# A nanobody against the helices of the Uup C-terminal domain

A glutamine sits amid this helical site, offering a hydrogen-bonding amide among leucines and charged side chains. It belongs to the target, an ABC transporter Uup C-terminal domain-containing protein from a Verrucomicrobiota bacterium. Every structure and outcome here is predicted, and none is measured.

Target sequence: MDKSKATSARTALTAGSNGNDEDRVTAAPDRPVPGLREQKAQKRLEAETRNAVAKARREKEKRLHELEMKIAALEGQQKELAAALEDPTAYEPGGRATAINRDLSSLADDLARLTAEWENATALVAP

Starting nanobody: EVQLVESGGGLVRAGGSLRLSCAASLRDLNLDSIDMGWFRQDPGKEREFVAAIRWSNGVTSYPDSVKGRFTISKDNARNAVYLQMNNLKPEDTAVYYCAVIDLSPGSPPGSIYWGQGTQVTVSS

Here is the predicted structure of the unmutated complex.
Amino acid sequence: MDKSKATSARTALTAGSNGNDEDRVTAAPDRPVPGLREQKAQKRLEAETRNAVAKARREKEKRLHELEMKIAALEGQQKELAAALEDPTAYEPGGRATAINRDLSSLADDLARLTAEWENATALVAP
Amino acid sequence: EVQLVESGGGLVRAGGSLRLSCAASLRDLNLDSIDMGWFRQDPGKEREFVAAIRWSNGVTSYPDSVKGRFTISKDNARNAVYLQMNNLKPEDTAVYYCAVIDLSPGSPPGSIYWGQGTQVTVSS
């Protein structure tokens, strides 16, 4: 299928035209040339490898996007709670300041875990 | 096993309202450590955040694009969340997905459980 531009014995008649390959286009090389069944198996393995790499990349990109959506949702909650602490009534007797700060601490813990996972996922996305 | 069933989608004219519902099976989750929410997806675009509510304390969040028009609420007895959508615009047209975000330390971070989605179409 995806055959190399360099061919083995079939290019013997074009000796000299394409650089170093000409040493290898004469009679059979010292090592055995793979048979047809072996060549088909090798092509299938190479295609499966390319497909697996592409699939892994798409799955990592999907995971990163999902993490970013979760982080955005929680950062919005954090913003809402932080804004609620700007209201002076939160600090009056019976106000919610203590509960809000407890909820902010819980959000910070959740965001720290999500951010660590996001960082791990980006580190695995190598060029 | 988490199961999510959305309902309430449909066709509505611009300026109109719709209410989405999501019934959830939350059997194996720590309810103190989840959010539920709504996300949407236009054809050819990535899925985007629309609304979230923290199950334990009811705190909500919205992106600027829907804040003031959309309201998420929950019903603890029915394990359900709702999305009230008011003043709908053609750009709100999308498939809307209910989601559970599992934030417990024992689950893989980044896990989101998705419903099958319900279509919302806003005509001009």

Numbering runs sequentially along each chain, without an antibody scheme. The glutamine, target Q77, meets the binder's CDR1 and CDR2. CDR3 lies across target K70, L74 and L114, while the framework covers target H65, M69 and A73. Each mutant is made from, and compared with, the best design so far, called the working design.

## The CDR2 and CDR3 contacts

S104D replaces a CDR3 serine that has no lasting contact with the target. Set against the working design, the mutant is predicted to bind far more weakly. No reliable pose emerges. The added charge may disturb the loop, but the contacts offer no explanation.

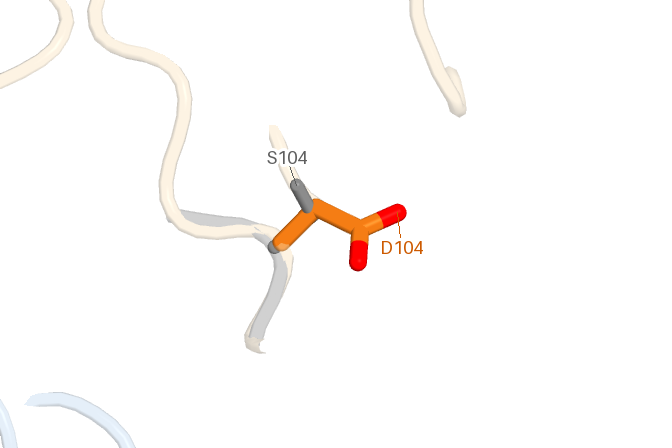
S104D overlaid on the earlier pose, with the old side chain gray and the new one orange; target residues, blue in other close-ups, are too distant to draw. These views use one predicted model apiece and draw its polar contacts as dashes; the description keeps to bonds found in a majority of the models.

N57K changes a CDR2 asparagine that rests against target D103 and hydrogen-bonds to it. Taken alone, it is expected to bind far less tightly than the working design. The binder cannot be placed with confidence, suggesting that a complementary charge is no substitute for the short amide's fit.

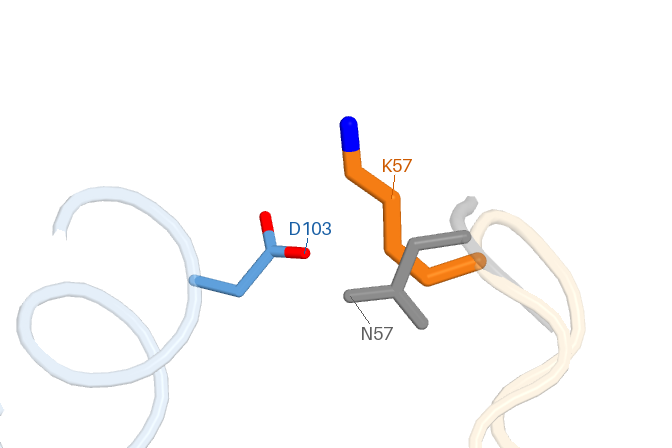
N57K beside target D103.

L103V shortens a CDR3 leucine that touches target L74, D110 and L114 and makes a backbone hydrogen bond to R113. According to the prediction, the mutant binds far worse. Its pose is uncertain, so this version of the interface may depend on leucine's reach.

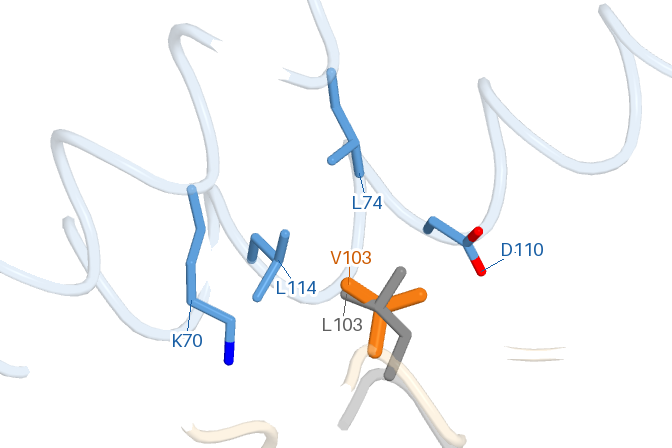
L103V with target K70, L74, D110 and L114.

I101N puts an amide in place of the CDR3 isoleucine lying against target K70. Beside the working design, its computed binding is weaker. The binder adopts another pose, where N101 only grazes target E48, T49 and A52. The original location probably favors a nonpolar partner for the lysine's hydrocarbon stem.

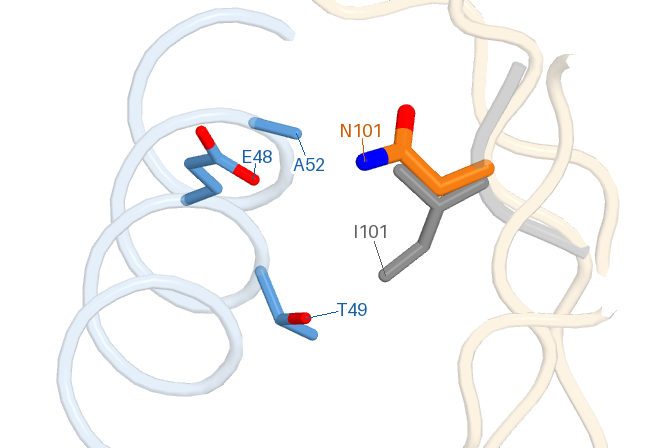
I101N, with the binders overlaid, near target E48, T49 and A52.

N57T returns to the binder asparagine paired with target D103. On its own, this substitution is predicted to loosen binding greatly. No dependable pose is found. Threonine can form hydrogen bonds but, like lysine, presumably misses asparagine's geometry.

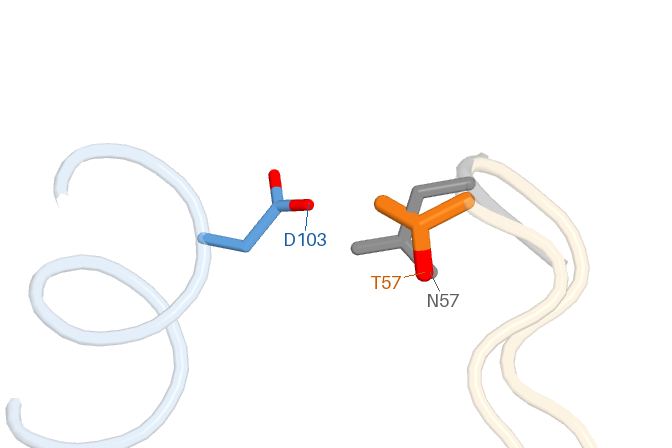
N57T beside target D103.

V59F enlarges the CDR2 valine nestled against target Q77 and L81. The prediction has it binding far worse than the working design. The complex has no convincing arrangement, perhaps because the ring is too large for this space.

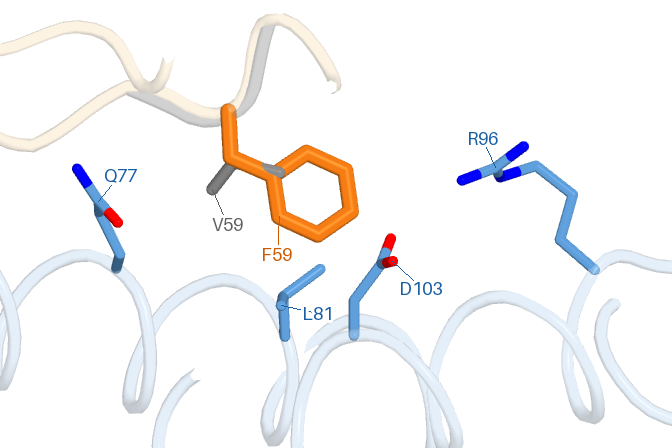
V59F overlaid on the earlier pose, with target Q77, L81, R96 and D103.

I112R brings a charge to the CDR3 position that leans on target E66 and K70. In the comparison, the mutant's modelled binding is much weaker, and its placement is unresolved. Arginine could in principle pair with the glutamate, but it may be repelled by the lysine and cover both stems poorly. The starting sequence remains the working design.

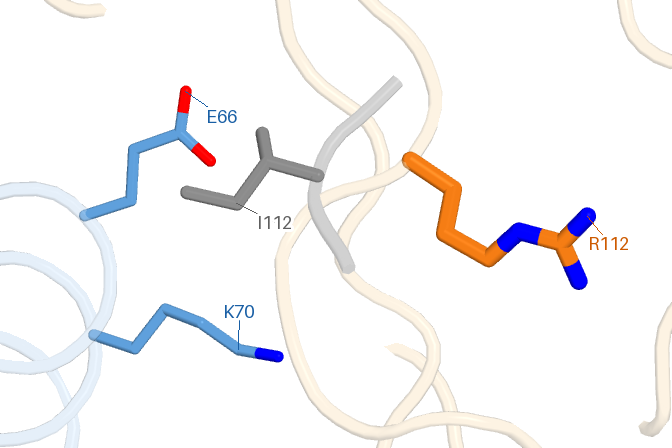
I112R overlaid on the earlier pose, with target E66 and K70.

## Around target Q77

D35Y replaces the CDR1 aspartate that hydrogen-bonds to target Q77. Taken alone, it is predicted to bind more tightly, and it becomes the working design. Y35 lies against target L74 and Q77 and hydrogen-bonds to D110, so the likely benefit is a ring that covers nonpolar surface while carrying a hydroxyl to a new partner. Binder A52 and V59 gain backbone hydrogen bonds to target Q77, and binder R54 bonds to target S106. Binder P109 and S111 lose their holds on target E117 and K70, respectively.

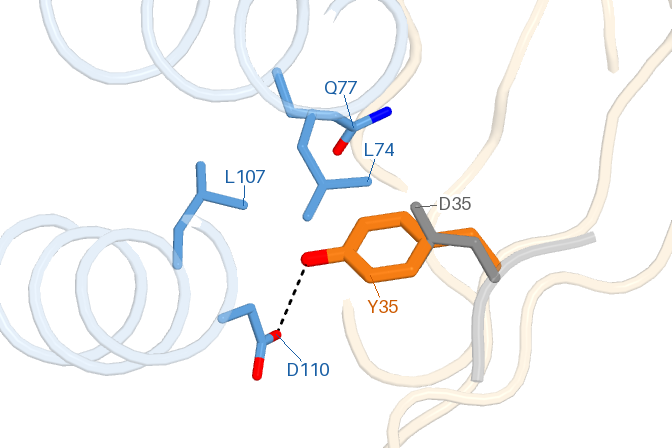
D35Y among target L74, Q77, L107 and D110.

V59Y alters the binder valine that touches target Q77 and L81 and now also bonds to that glutamine through the backbone. According to the prediction, binding is far worse. No trustworthy pose remains. As with phenylalanine, crowding is the likely cause, and a hydroxyl offers no relief.

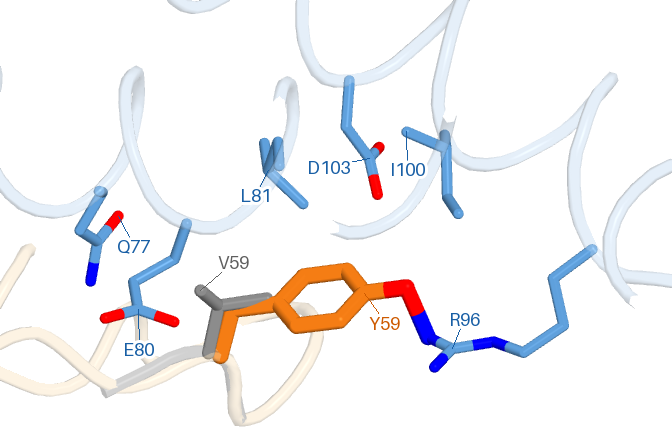
V59Y with target Q77, E80, L81, R96, I100 and D103.

## The surface at target K70 and L74

S111Q lengthens a CDR3 serine that now only brushes target K70. Mutant and working design are predicted to bind about equally, so serine stays. Glutamine makes the same glancing contact, and its extra atoms probably remain in solvent.

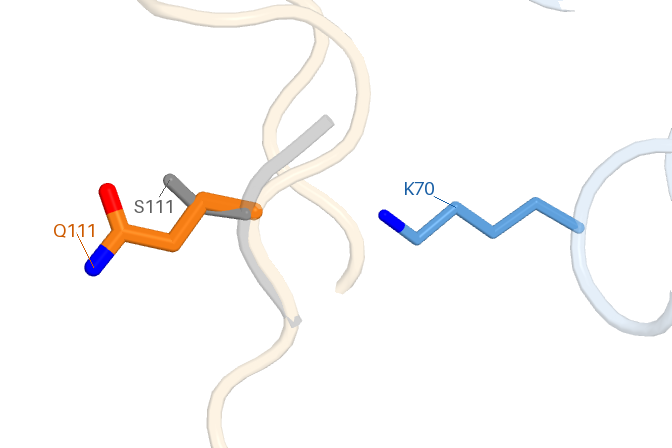
S111Q beside target K70.

I101F places a ring where the binder's isoleucine meets target K70. By itself, it is expected to tighten binding, and it is carried forward. F101 reaches both K70 and L74 of the target. Binder P109 regains target E117, while binder A52 and S61 lose hydrogen bonds to target Q77. Together with the asparagine mutant, this suggests that the position rewards broad nonpolar coverage.

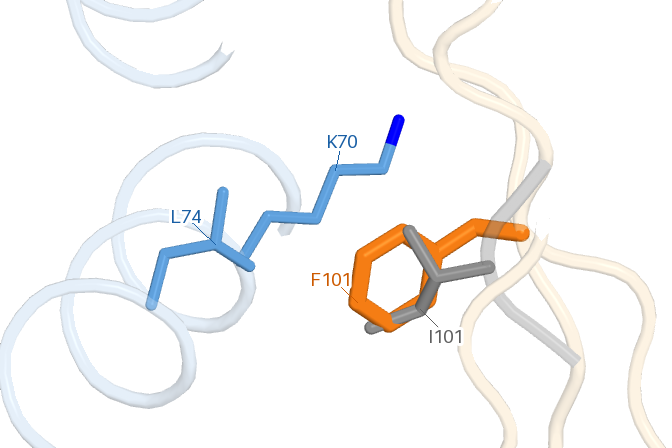
I101F with target K70 and L74.

Y35N removes the binder ring that spans target L74 and Q77 and bonds to D110. The prediction puts its binding below that of the working design, so tyrosine is retained. N35 hydrogen-bonds to target Q77, as aspartate does, and binder V59 loses its backbone bond there. A small polar residue apparently cannot replace the ring's packing and reach.

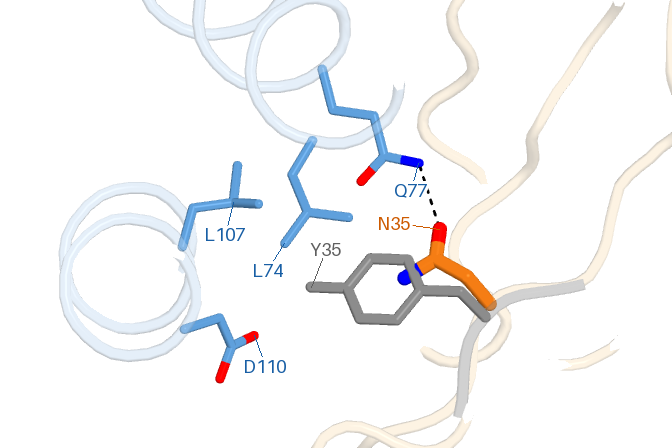
Y35N among target L74, Q77, L107 and D110.

## Along CDR3

P105D replaces a binder proline resting on target R113. Against the working design, computed binding is about the same, and proline stays. D105 forms no persistent contact, despite the opposite charges. Binder S61 regains its bond to target Q77, while binder Y35 and R54 lose theirs to target D110 and S106. The proline's contact appears dispensable.

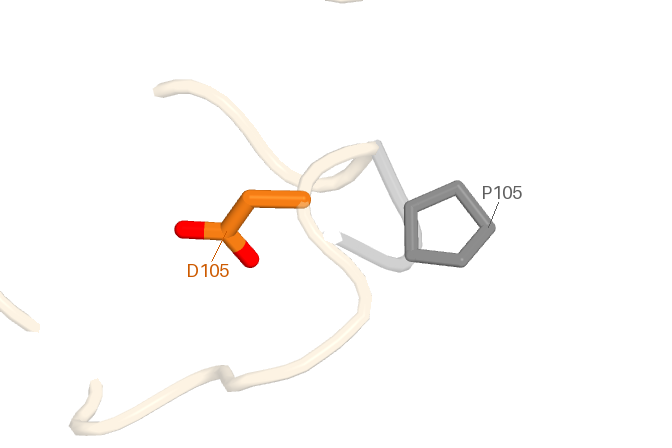
P105D with the binders overlaid and no target residue near enough to draw.

I112F enlarges the binder isoleucine lying on target E66 and K70. Taken alone, it is predicted to bind more tightly, and it joins the working design. F112 keeps both contacts and adds target M69. Binder Y35 gains target L107, while binder L103 leaves target L74. Unlike arginine, an uncharged ring plausibly suits the surface formed by methionine and the neighboring side-chain stems.

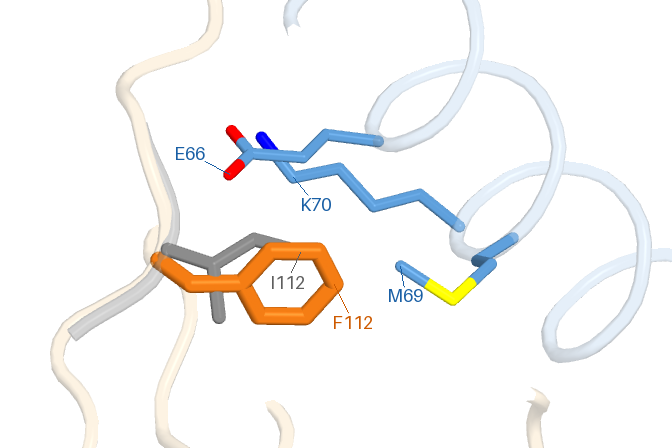
I112F with target E66, M69 and K70.

L103V now shortens a binder leucine that touches target D110 and L114 and keeps its backbone bond to R113. According to the prediction, binding is essentially unchanged, and leucine is kept. Valine preserves these contacts and adds target L74. Binder S61 and D102 gain hydrogen bonds, while binder Y35 loses target L107 and D110, and binder R47 loses target M69. The aromatic residues added since the earlier, costly L103V may together steady the interface enough to tolerate it.

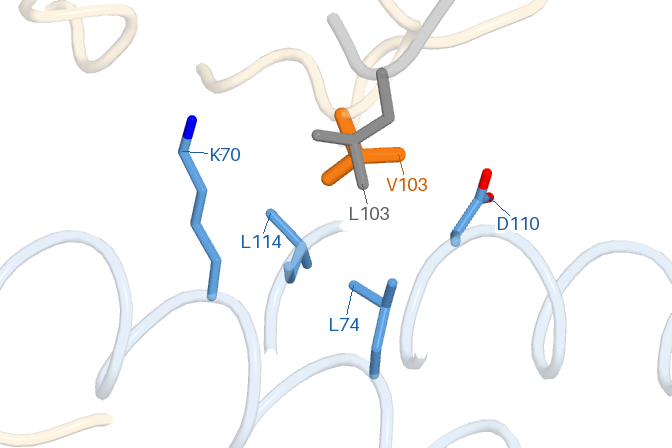
L103V with target K70, L74, D110 and L114.

## Along CDR2

S61L replaces a binder serine that hydrogen-bonds to the backbone of target A73 and fits against G76 and Q77. Relative to the working design, the mutant is predicted to bind more weakly. Leucine touches target A73, L74 and Q77, but its side chain cannot make that bond. Binder N57 and V59 gain contacts, while framework E46 and R47 release target H65 and binder Y35 leaves target L107. The extra bulk may tilt the binder.

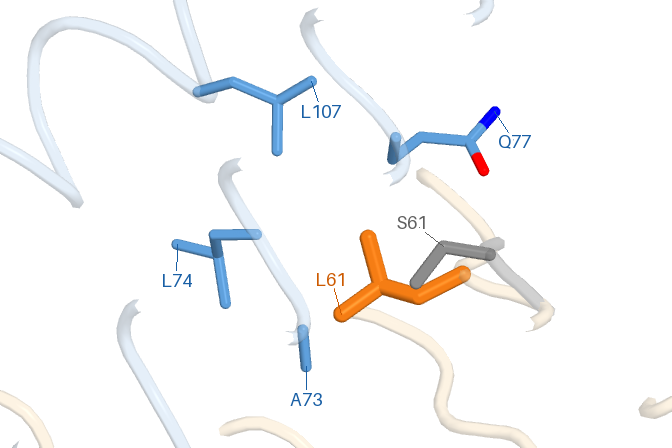
S61L, with the binders overlaid, near target A73, L74, Q77 and L107.

R54N removes the binder arginine that forms a salt bridge with target D110 and a hydrogen bond with S106. On its own, it is expected to bind about as tightly as the working design, and it is not adopted. N54 merely skims target Q77. Binder L103 regains target L74, while binder Y35 and N57 lose contacts. The salt bridge seems not to be essential.

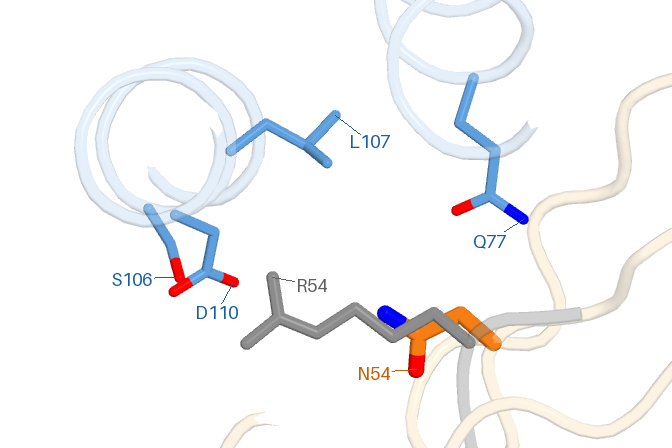
R54N with target Q77, S106, L107 and D110.

R54Q puts a longer amide in place of that same partner of target S106 and D110. According to the prediction, this mutant binds far worse, so arginine stays. The pose changes, leaving Q54 without a stable contact. Both amides give up the salt bridge, and the contacts do not explain why they fare so differently.

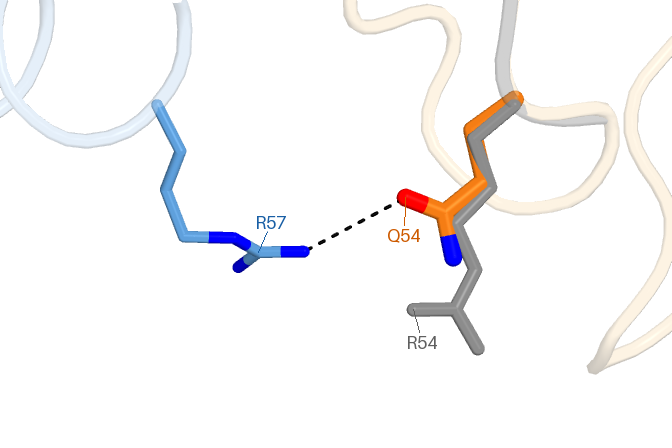
R54Q, with the binders overlaid, near target R57.

## The whole interface

The best design overall carries D35Y, I101F and I112F. It is predicted to bind far better than the starting nanobody, and its interface is modelled with confidence.

Final sequence: EVQLVESGGGLVRAGGSLRLSCAASLRDLNLDSIYMGWFRQDPGKEREFVAAIRWSNGVTSYPDSVKGRFTISKDNARNAVYLQMNNLKPEDTAVYYCAVFDLSPGSPPGSFYWGQGTQVTVSS

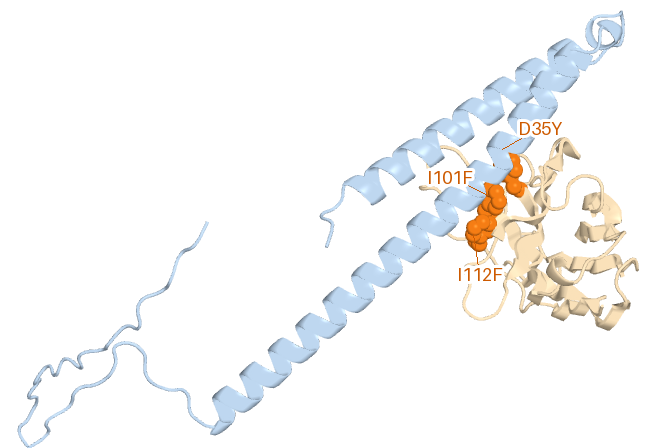
The final complex, with the target pale blue, the binder pale orange and the side chains from D35Y, I101F and I112F as orange spheres.

The predictions favor aromatic coverage of the target's helical face. They prefer tyrosine at binder position 35, spanning target L74, Q77 and L107 and reaching D110, and phenylalanines at binder positions 101 and 112, flanking target K70 and extending to L74 and M69. Framework F39, F49 and W114 continue this coverage over target M69, A72 and A73. Binder position 103 suits leucine, with valine tolerated once the three added rings are present.

In CDR2, the predictions favor a compact fit: asparagine at 57 for target D103, valine at 59 for target Q77 and L81, and serine at 61 for the backbone of target A73. Position 54 accepts arginine or asparagine but not glutamine, and the substitutions tried at CDR3 positions 105 and 111 matter little.

The choices predicted to weaken the binder are small polar residues at 35 or 101, rings at 59, leucine at 61, lysine or threonine at 57, aspartate at 104 and arginine at 112. Although the site is rich in charged residues, none of the added charges improves predicted binding, and each gain comes from a ring placed over nonpolar surface.